Engineer: The target is a DUF465 domain-containing protein from Paenisporosarcina: MSFFSKIFEAKNRRKTDRSIEQYNTKHGRLMSQVSEYEMIEKIDPTAEALILKRQLMKEKIILIERERNQLIQQLQTYIAKHKPASNSRYHVMLNKLNK

The starting nanobody, numbered sequentially along its chain, is: QVQLVESGGGLVRTGGSLRLSCAASGSSFRYLLFKWYRQAPGLQREWIATIGRFAPPQYASSVEGRFTGSRENEETVYLYLNNLEPEDTAVYYCEVEDLLNDETYWGQGTQVTVSS

Computed backbone of the complex, before any changes:
Amino acid sequence: MSFFSKIFEAKNRRKTDRSIEQYNTKHGRLMSQVSEYEMIEKIDPTAEALILKRQLMKEKIILIERERNQLIQQLQTYIAKHKPASNSRYHVMLNKLNK
Amino acid sequence: QVQLVESGGGLVRTGGSLRLSCAASGSSFRYLLFKWYRQAPGLQREWIATIGRFAPPQYASSVEGRFTGSRENEETVYLYLNNLEPEDTAVYYCEVEDLLNDETYWGQGTQVTVSS
Repeated sequence: MSFFSKIFEAKNRRKTDRSIEQYNTKHGRLMSQVSEYEMIEKIDPTAEALILKRQLMKEKIILIERERNQLIQQLQTYIAKHKPASNSRYHVMLNKLNK
Repeated sequence: QVQLVESGGGLVRTGGSLRLSCAASGSSFRYLLFKWYRQAPGLQREWIATIGRFAPPQYASSVEGRFTGSRENEETVYLYLNNLEPEDTAVYYCEVEDLLNDETYWGQGTQVTVSS
């Protein structure tokens, strides 16, 4: 059984949609926090303690972006091979991942 | 030592508005990151907003467009709750993170009840 079949099985559809929303929320929050730390570091030389925290957050962003990109690639491959209708749930999932 | 005071909760009708506030007090504050959470009966606590000093506010998708956060000053933030629905009924919590000391503090919560 391929990883692709498990993602698109009907019983996992609602769980996948929740996971996409949770990813988008976590990604946006991490990006905003990194921006906050970067701005503090620019204006306050005594805030060097934040550099490691910012680096760790950037590493988290890279990891979750890699997971998203893998799912995007799988959706694009499925759509190219099976050519579902343009309003299919696969196109909806892809649009949610790009938010 | 940081203390948080949330206020502004209450009973409103569907479609109504409220302004919540969160005020931090204590010794010197340099860089505080404020977050709003809510917890409806029987559900897990849900993040709804983050309000920093520099970055634009961030919102959960369930409240984006209806709720607006703003920062009054270094120690005080507001959360404007607009177009309230019964599903918004919850205890609303303020969390503040002191970024330089890596400390996190929670308020006691303020009840918001939206009647139909």

Analyst: All structures here are modelled, so every effect on binding is a prediction rather than a measurement.

Engineer: In the binder's CDR1, is p.Tyr31Phe a good or bad idea for binding?

Analyst: A bad idea; predicted binding drops. Tyr31 lies against target Ile40 and Asp44 and hydrogen-bonds to Asp44. Phenylalanine keeps the ring without the hydroxyl, and the candidate has no reliable placement, which suggests that the hydrogen bond matters.

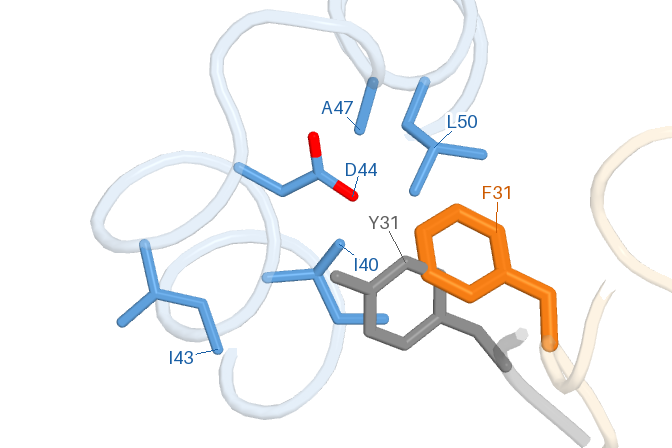
The p.Tyr31Phe candidate overlaid on the earlier pose near target Ile40 and Asp44, with the old side chain gray, the new orange and target residues blue. Dashes in these pictures mark polar contacts in a single prediction; only those that persist from model to model count as bonds in the text.

Engineer: Would p.Leu99Phe, in CDR3, strengthen the binder's grip?

Analyst: No, the modelled grip weakens. Leu99 touches target Tyr37, and its backbone hydrogen-bonds to target Lys53. With phenylalanine the docking becomes uncertain, perhaps because the rigid ring is too bulky here.

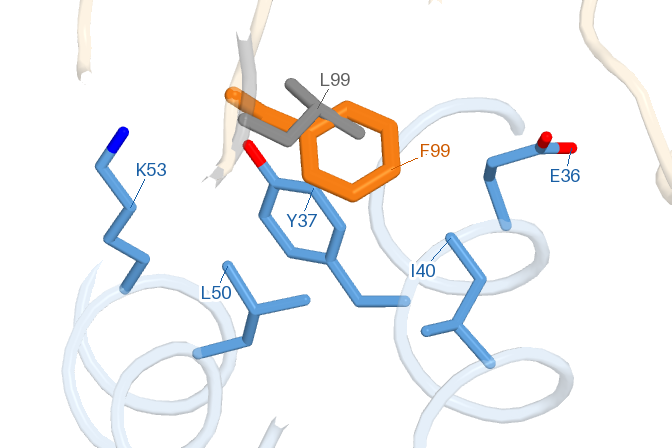
The p.Leu99Phe replacement with target Tyr37 and Lys53.

Engineer: What does p.Tyr31Pro do to the strength of the complex?

Analyst: It is predicted to weaken it. Proline removes the aromatic ring and constrains the backbone, and no dependable pose emerges. Like phenylalanine, it has no hydroxyl to offer target Asp44.

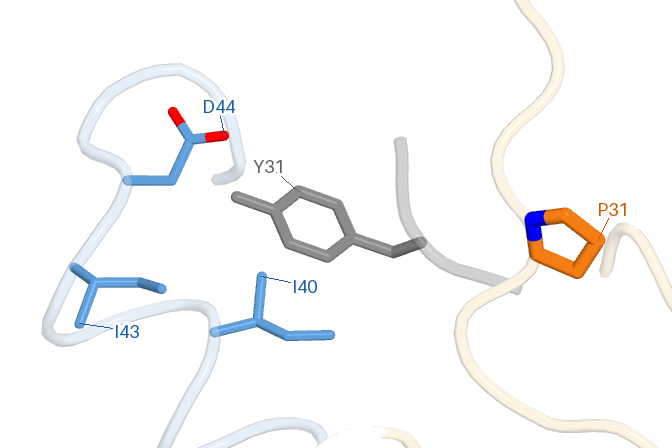
The p.Tyr31Pro candidate overlaid on the earlier pose near target Ile40 and Asp44.

Engineer: And p.Gln58Val in CDR2, good idea or bad?

Analyst: Good; computed affinity rises, and this candidate becomes the incumbent. Glutamine and valine both rest against target Ser32, so the contacts leave the gain unexplained.

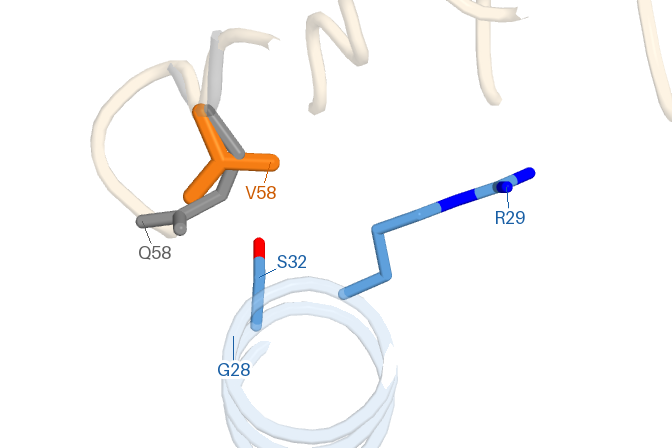
The p.Gln58Val replacement with target Gly28, Arg29 and Ser32.

Engineer: Would p.Arg53Ser, also in CDR2, tighten the hold?

Analyst: No, the predicted hold loosens. Either residue hydrogen-bonds to target Glu36 through its backbone, but farther away, binder Ser61 loses its hydrogen bond to target Glu21. Arginine's positive charge may suit the acidic Glu36 even without a salt bridge.

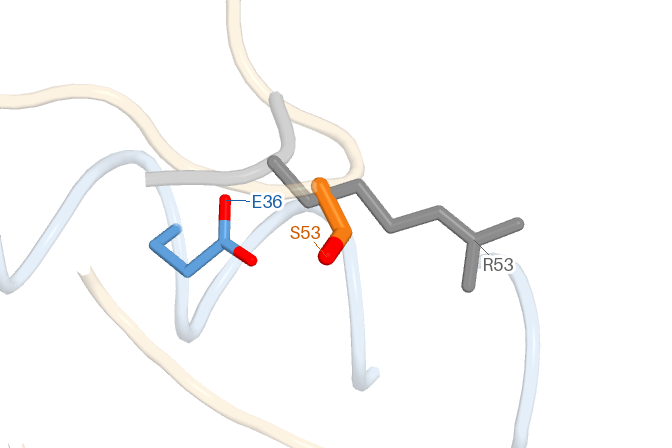
The p.Arg53Ser replacement with target Glu36.

Engineer: How does p.Asp102Val in CDR3 affect the complex?

Analyst: Its computed strength hardly changes, and the incumbent stays. Asp102 forms a salt bridge with target Lys53, which valine only grazes, and binder Leu33 loses contact with target Gln33. The salt bridge appears dispensable in this design.

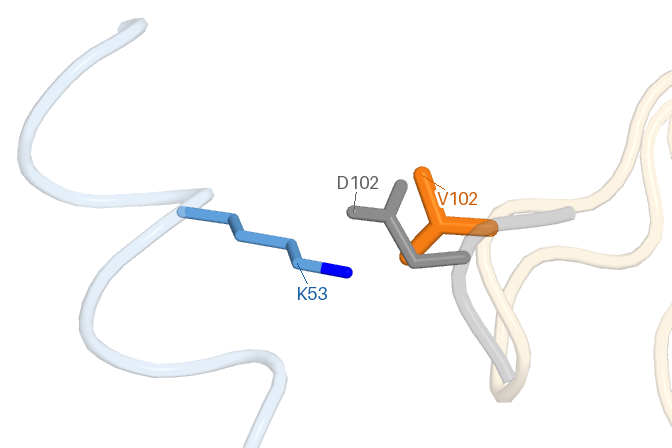
The p.Asp102Val replacement with target Lys53.

Engineer: Is p.Val58Arg a good or bad move?

Analyst: A good one; predicted affinity climbs, making this the incumbent. Valine touches target Ser32, while the longer arginine also reaches Met31. Binder Leu33 now meets target Glu36, binder Trp47 meets target Gly28, and binder Lys35 hydrogen-bonds to target Gln33. The nanobody seems to sit more snugly along this helix.

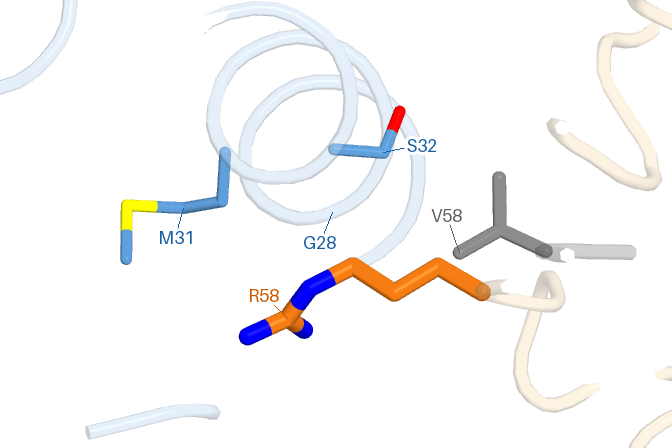
The p.Val58Arg replacement with target Gly28, Met31 and Ser32.

Engineer: Would p.Leu100Phe in CDR3 improve the grip?

Analyst: No, it is expected to weaken it. Leu100 nestles against target Ala47 and Leu50, whereas phenylalanine leaves both and only brushes Thr46. The ring probably fits this small nonpolar patch poorly.

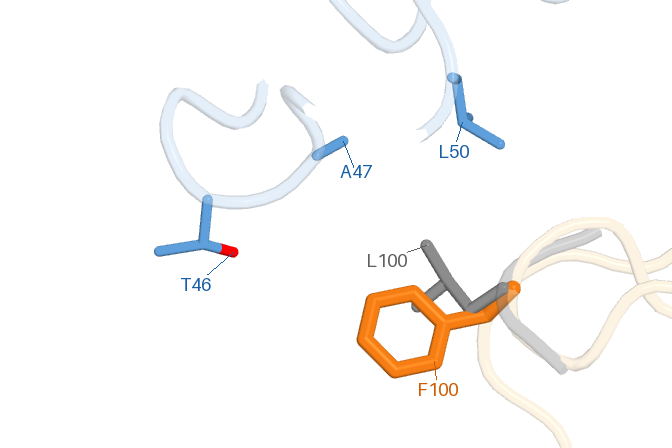
The p.Leu100Phe replacement with target Thr46, Ala47 and Leu50.

Engineer: What does p.Lys35His, at the end of CDR1, do to the complex?

Analyst: It strengthens it in the model and gives a new incumbent. Lys35 hydrogen-bonds to target Gln33 but puts a positive charge beside target Arg29. Histidine, mostly neutral, gives up that bond and lies against Arg29, plausibly relieving repulsion. In the binder's framework, Trp47 loses contact with Arg29, but Tyr37 gains a hydrogen bond to it, and Gln44 gains one to target Gln22.

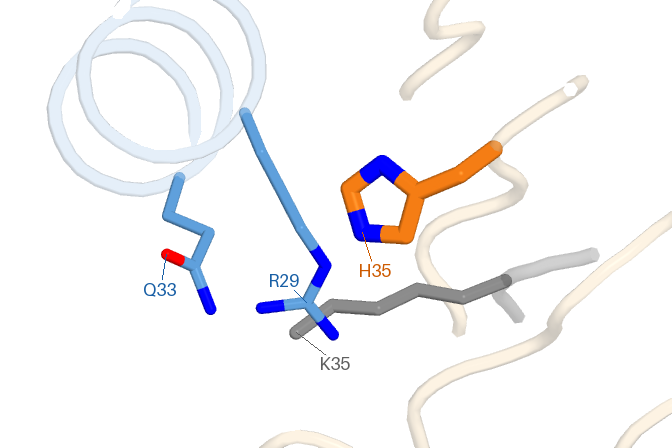
The p.Lys35His replacement with target Arg29 and Gln33.

Engineer: Good idea or bad: p.Ala55Leu in CDR2?

Analyst: Bad; predicted binding falls sharply. Ala55 sits against target Ser35, with its backbone hydrogen-bonded to target Glu36. The leucine candidate finds no trustworthy pose, suggesting little spare room where this loop meets the helix.

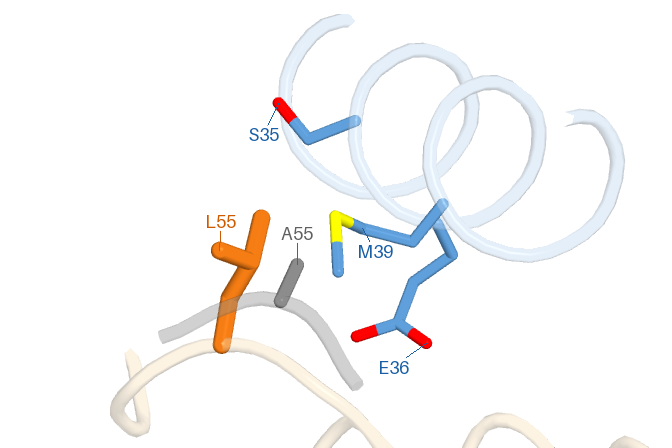
The p.Ala55Leu replacement with target Ser35, Glu36 and Met39.

Engineer: Would p.Leu99Val make the binder hold more firmly?

Analyst: Yes, modelled binding strengthens, and the replacement is carried forward. Leucine touches target Glu36 and Tyr37; valine keeps Tyr37 and trades the acidic Glu36 for nonpolar Ile40 and Leu50. A compact side chain branched near the backbone seems to fit this hydrophobic patch better. Binder Glu97 also gains a hydrogen bond to target Tyr37, and binder Glu46 meets target Glu21, while binder Asp102 loses some packing against target Lys53.

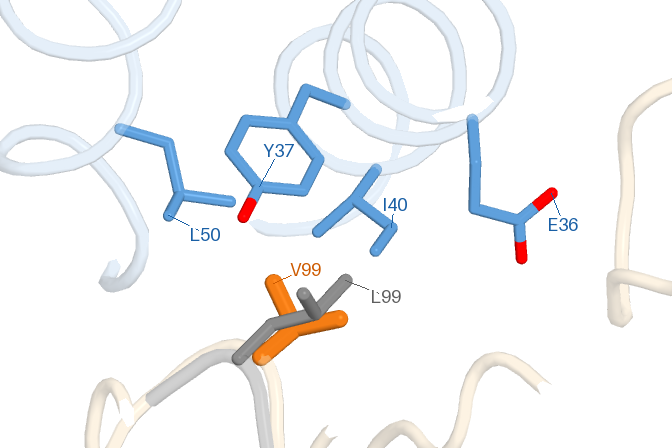
The p.Leu99Val replacement with target Glu36, Tyr37, Ile40 and Leu50.

Engineer: What happens to the complex with p.Asp102Asn?

Analyst: It weakens in the prediction. The salt bridge to target Lys53 becomes a neutral hydrogen bond. Binder Gln44 also loses its hydrogen bonds to target Gln22 and the Arg18 backbone, and binder Glu46 leaves target Glu21. Since valine was tolerated here in an earlier incumbent, lost charge alone is a doubtful explanation; the framework losses may contribute.

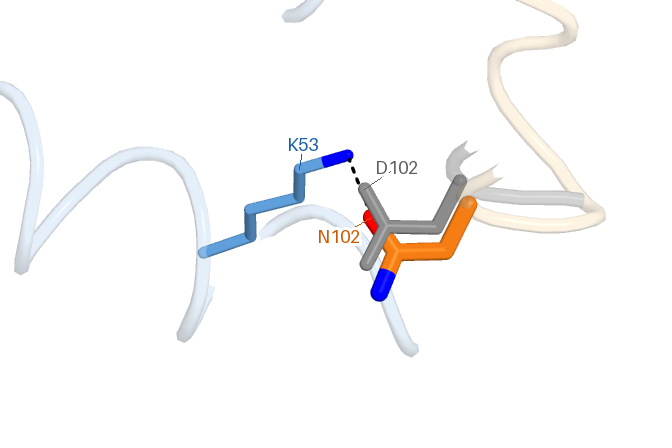
The p.Asp102Asn replacement with target Lys53.

Engineer: Is p.Ala55Met a good or bad idea?

Analyst: Bad; computed affinity declines. Methionine keeps alanine's contacts with target Ser35 and Glu36 and extends to Met39, yet binder Gln44 loses its bond to the target's Arg18 backbone. The extra bulk may nudge the whole nanobody out of position.

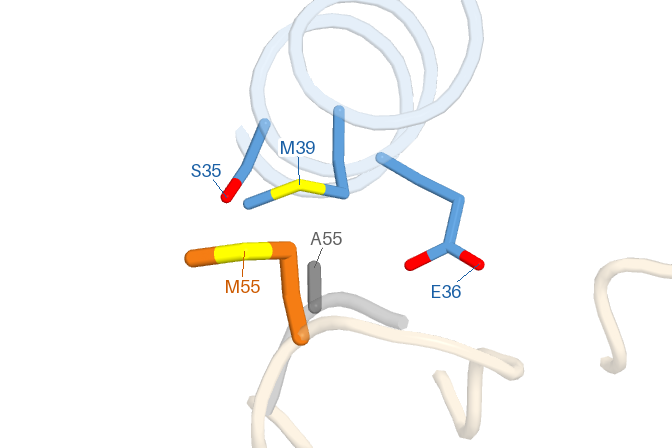
The p.Ala55Met replacement with target Ser35, Glu36 and Met39.

Engineer: Would p.Ala55Leu strengthen the grip now that the incumbent carries Val99?

Analyst: No, the predicted grip weakens, though less severely than before. Leucine now settles against target Ser35, Glu36 and Met39, keeping the backbone hydrogen bond. However, binder Phe54 loses its packing against Glu36, and binder Gln44 its bond to target Arg18. A larger residue here appears to gain contacts at the expense of others.

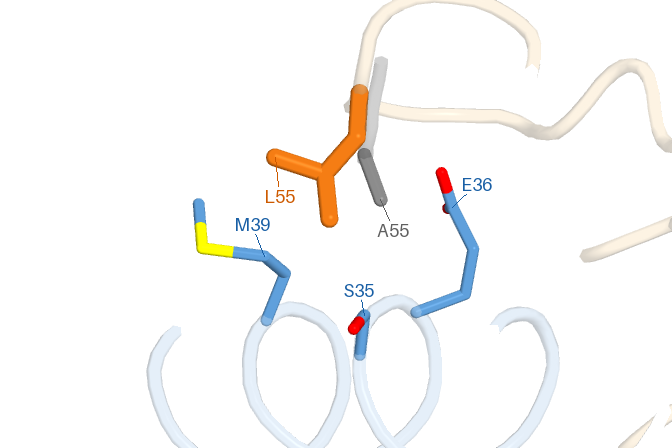
The p.Ala55Leu replacement in the Val99 design, with target Ser35, Glu36 and Met39.

Engineer: What does p.Leu100Gly do to the complex's strength?

Analyst: Nothing notable in the model, so leucine stays. Glycine gives up target Ala47 and Leu50 and makes no lasting contact of its own. Taken with the phenylalanine candidate, this suggests that the position adds little but can interfere when too bulky.

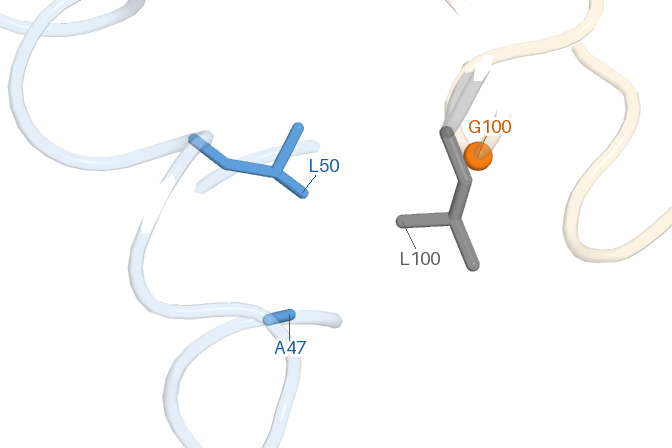
The p.Leu100Gly replacement with target Ala47 and Leu50.

Engineer: And p.Val99Ile, good idea or bad?

Analyst: Neither, really; predicted binding holds steady, and the incumbent keeps valine. Isoleucine touches the same target residues, Tyr37, Ile40 and Leu50, although binder Gln44 loses its bond to target Arg18. Both side chains branch next to the backbone, which may be the shape this patch prefers.

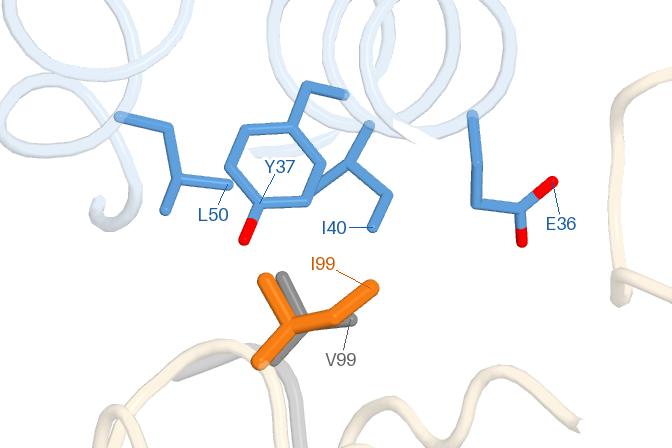
The p.Val99Ile replacement with target Tyr37, Ile40 and Leu50.

Engineer: Which design is best overall?

Analyst: The one carrying p.Lys35His/p.Gln58Arg/p.Leu99Val. It is predicted to bind far better than the starting nanobody, with a confidently modelled interface. Its sequence is: QVQLVESGGGLVRTGGSLRLSCAASGSSFRYLLFHWYRQAPGLQREWIATIGRFAPPRYASSVEGRFTGSRENEETVYLYLNNLEPEDTAVYYCEVEDVLNDETYWGQGTQVTVSS

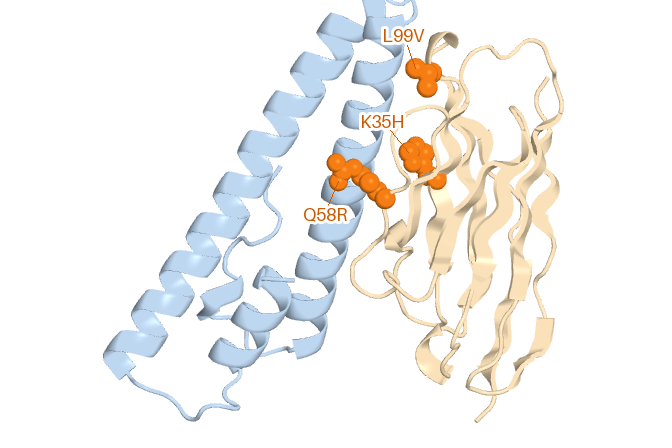
The whole final complex, with the target pale blue, the binder pale orange and side chains that differ from the start as orange spheres.

Engineer: What does this target want from a binder?

Analyst: The predictions favor side chains matched in size and charge to its helical face. In CDR1, that means Tyr31, with its hydroxyl available to target Asp44, and a largely neutral His35 beside target Arg29. In CDR2, they favor keeping Arg53 and a small Ala55, whose backbones bond to target Glu36, and a long Arg58 reaching target Met31, Ser32 and Ser35. In CDR3, they favor valine or isoleucine at 99 against target Tyr37, Ile40 and Leu50.

Other modelled contacts are untested by replacement. Binder Phe54 covers target Met39, Ile40 and Ile43, and binder Trp47 lies along target Thr25, Gly28 and Arg29. Binder Arg30 and Glu95 form salt bridges with target Asp44 and Arg29, respectively.

The predictions argue against lysine at binder position 35, bulk at 55, and phenylalanine at 31, 99 or 100. They are more forgiving of glycine at 100 and valine at 102, though asparagine at 102 lowers computed affinity.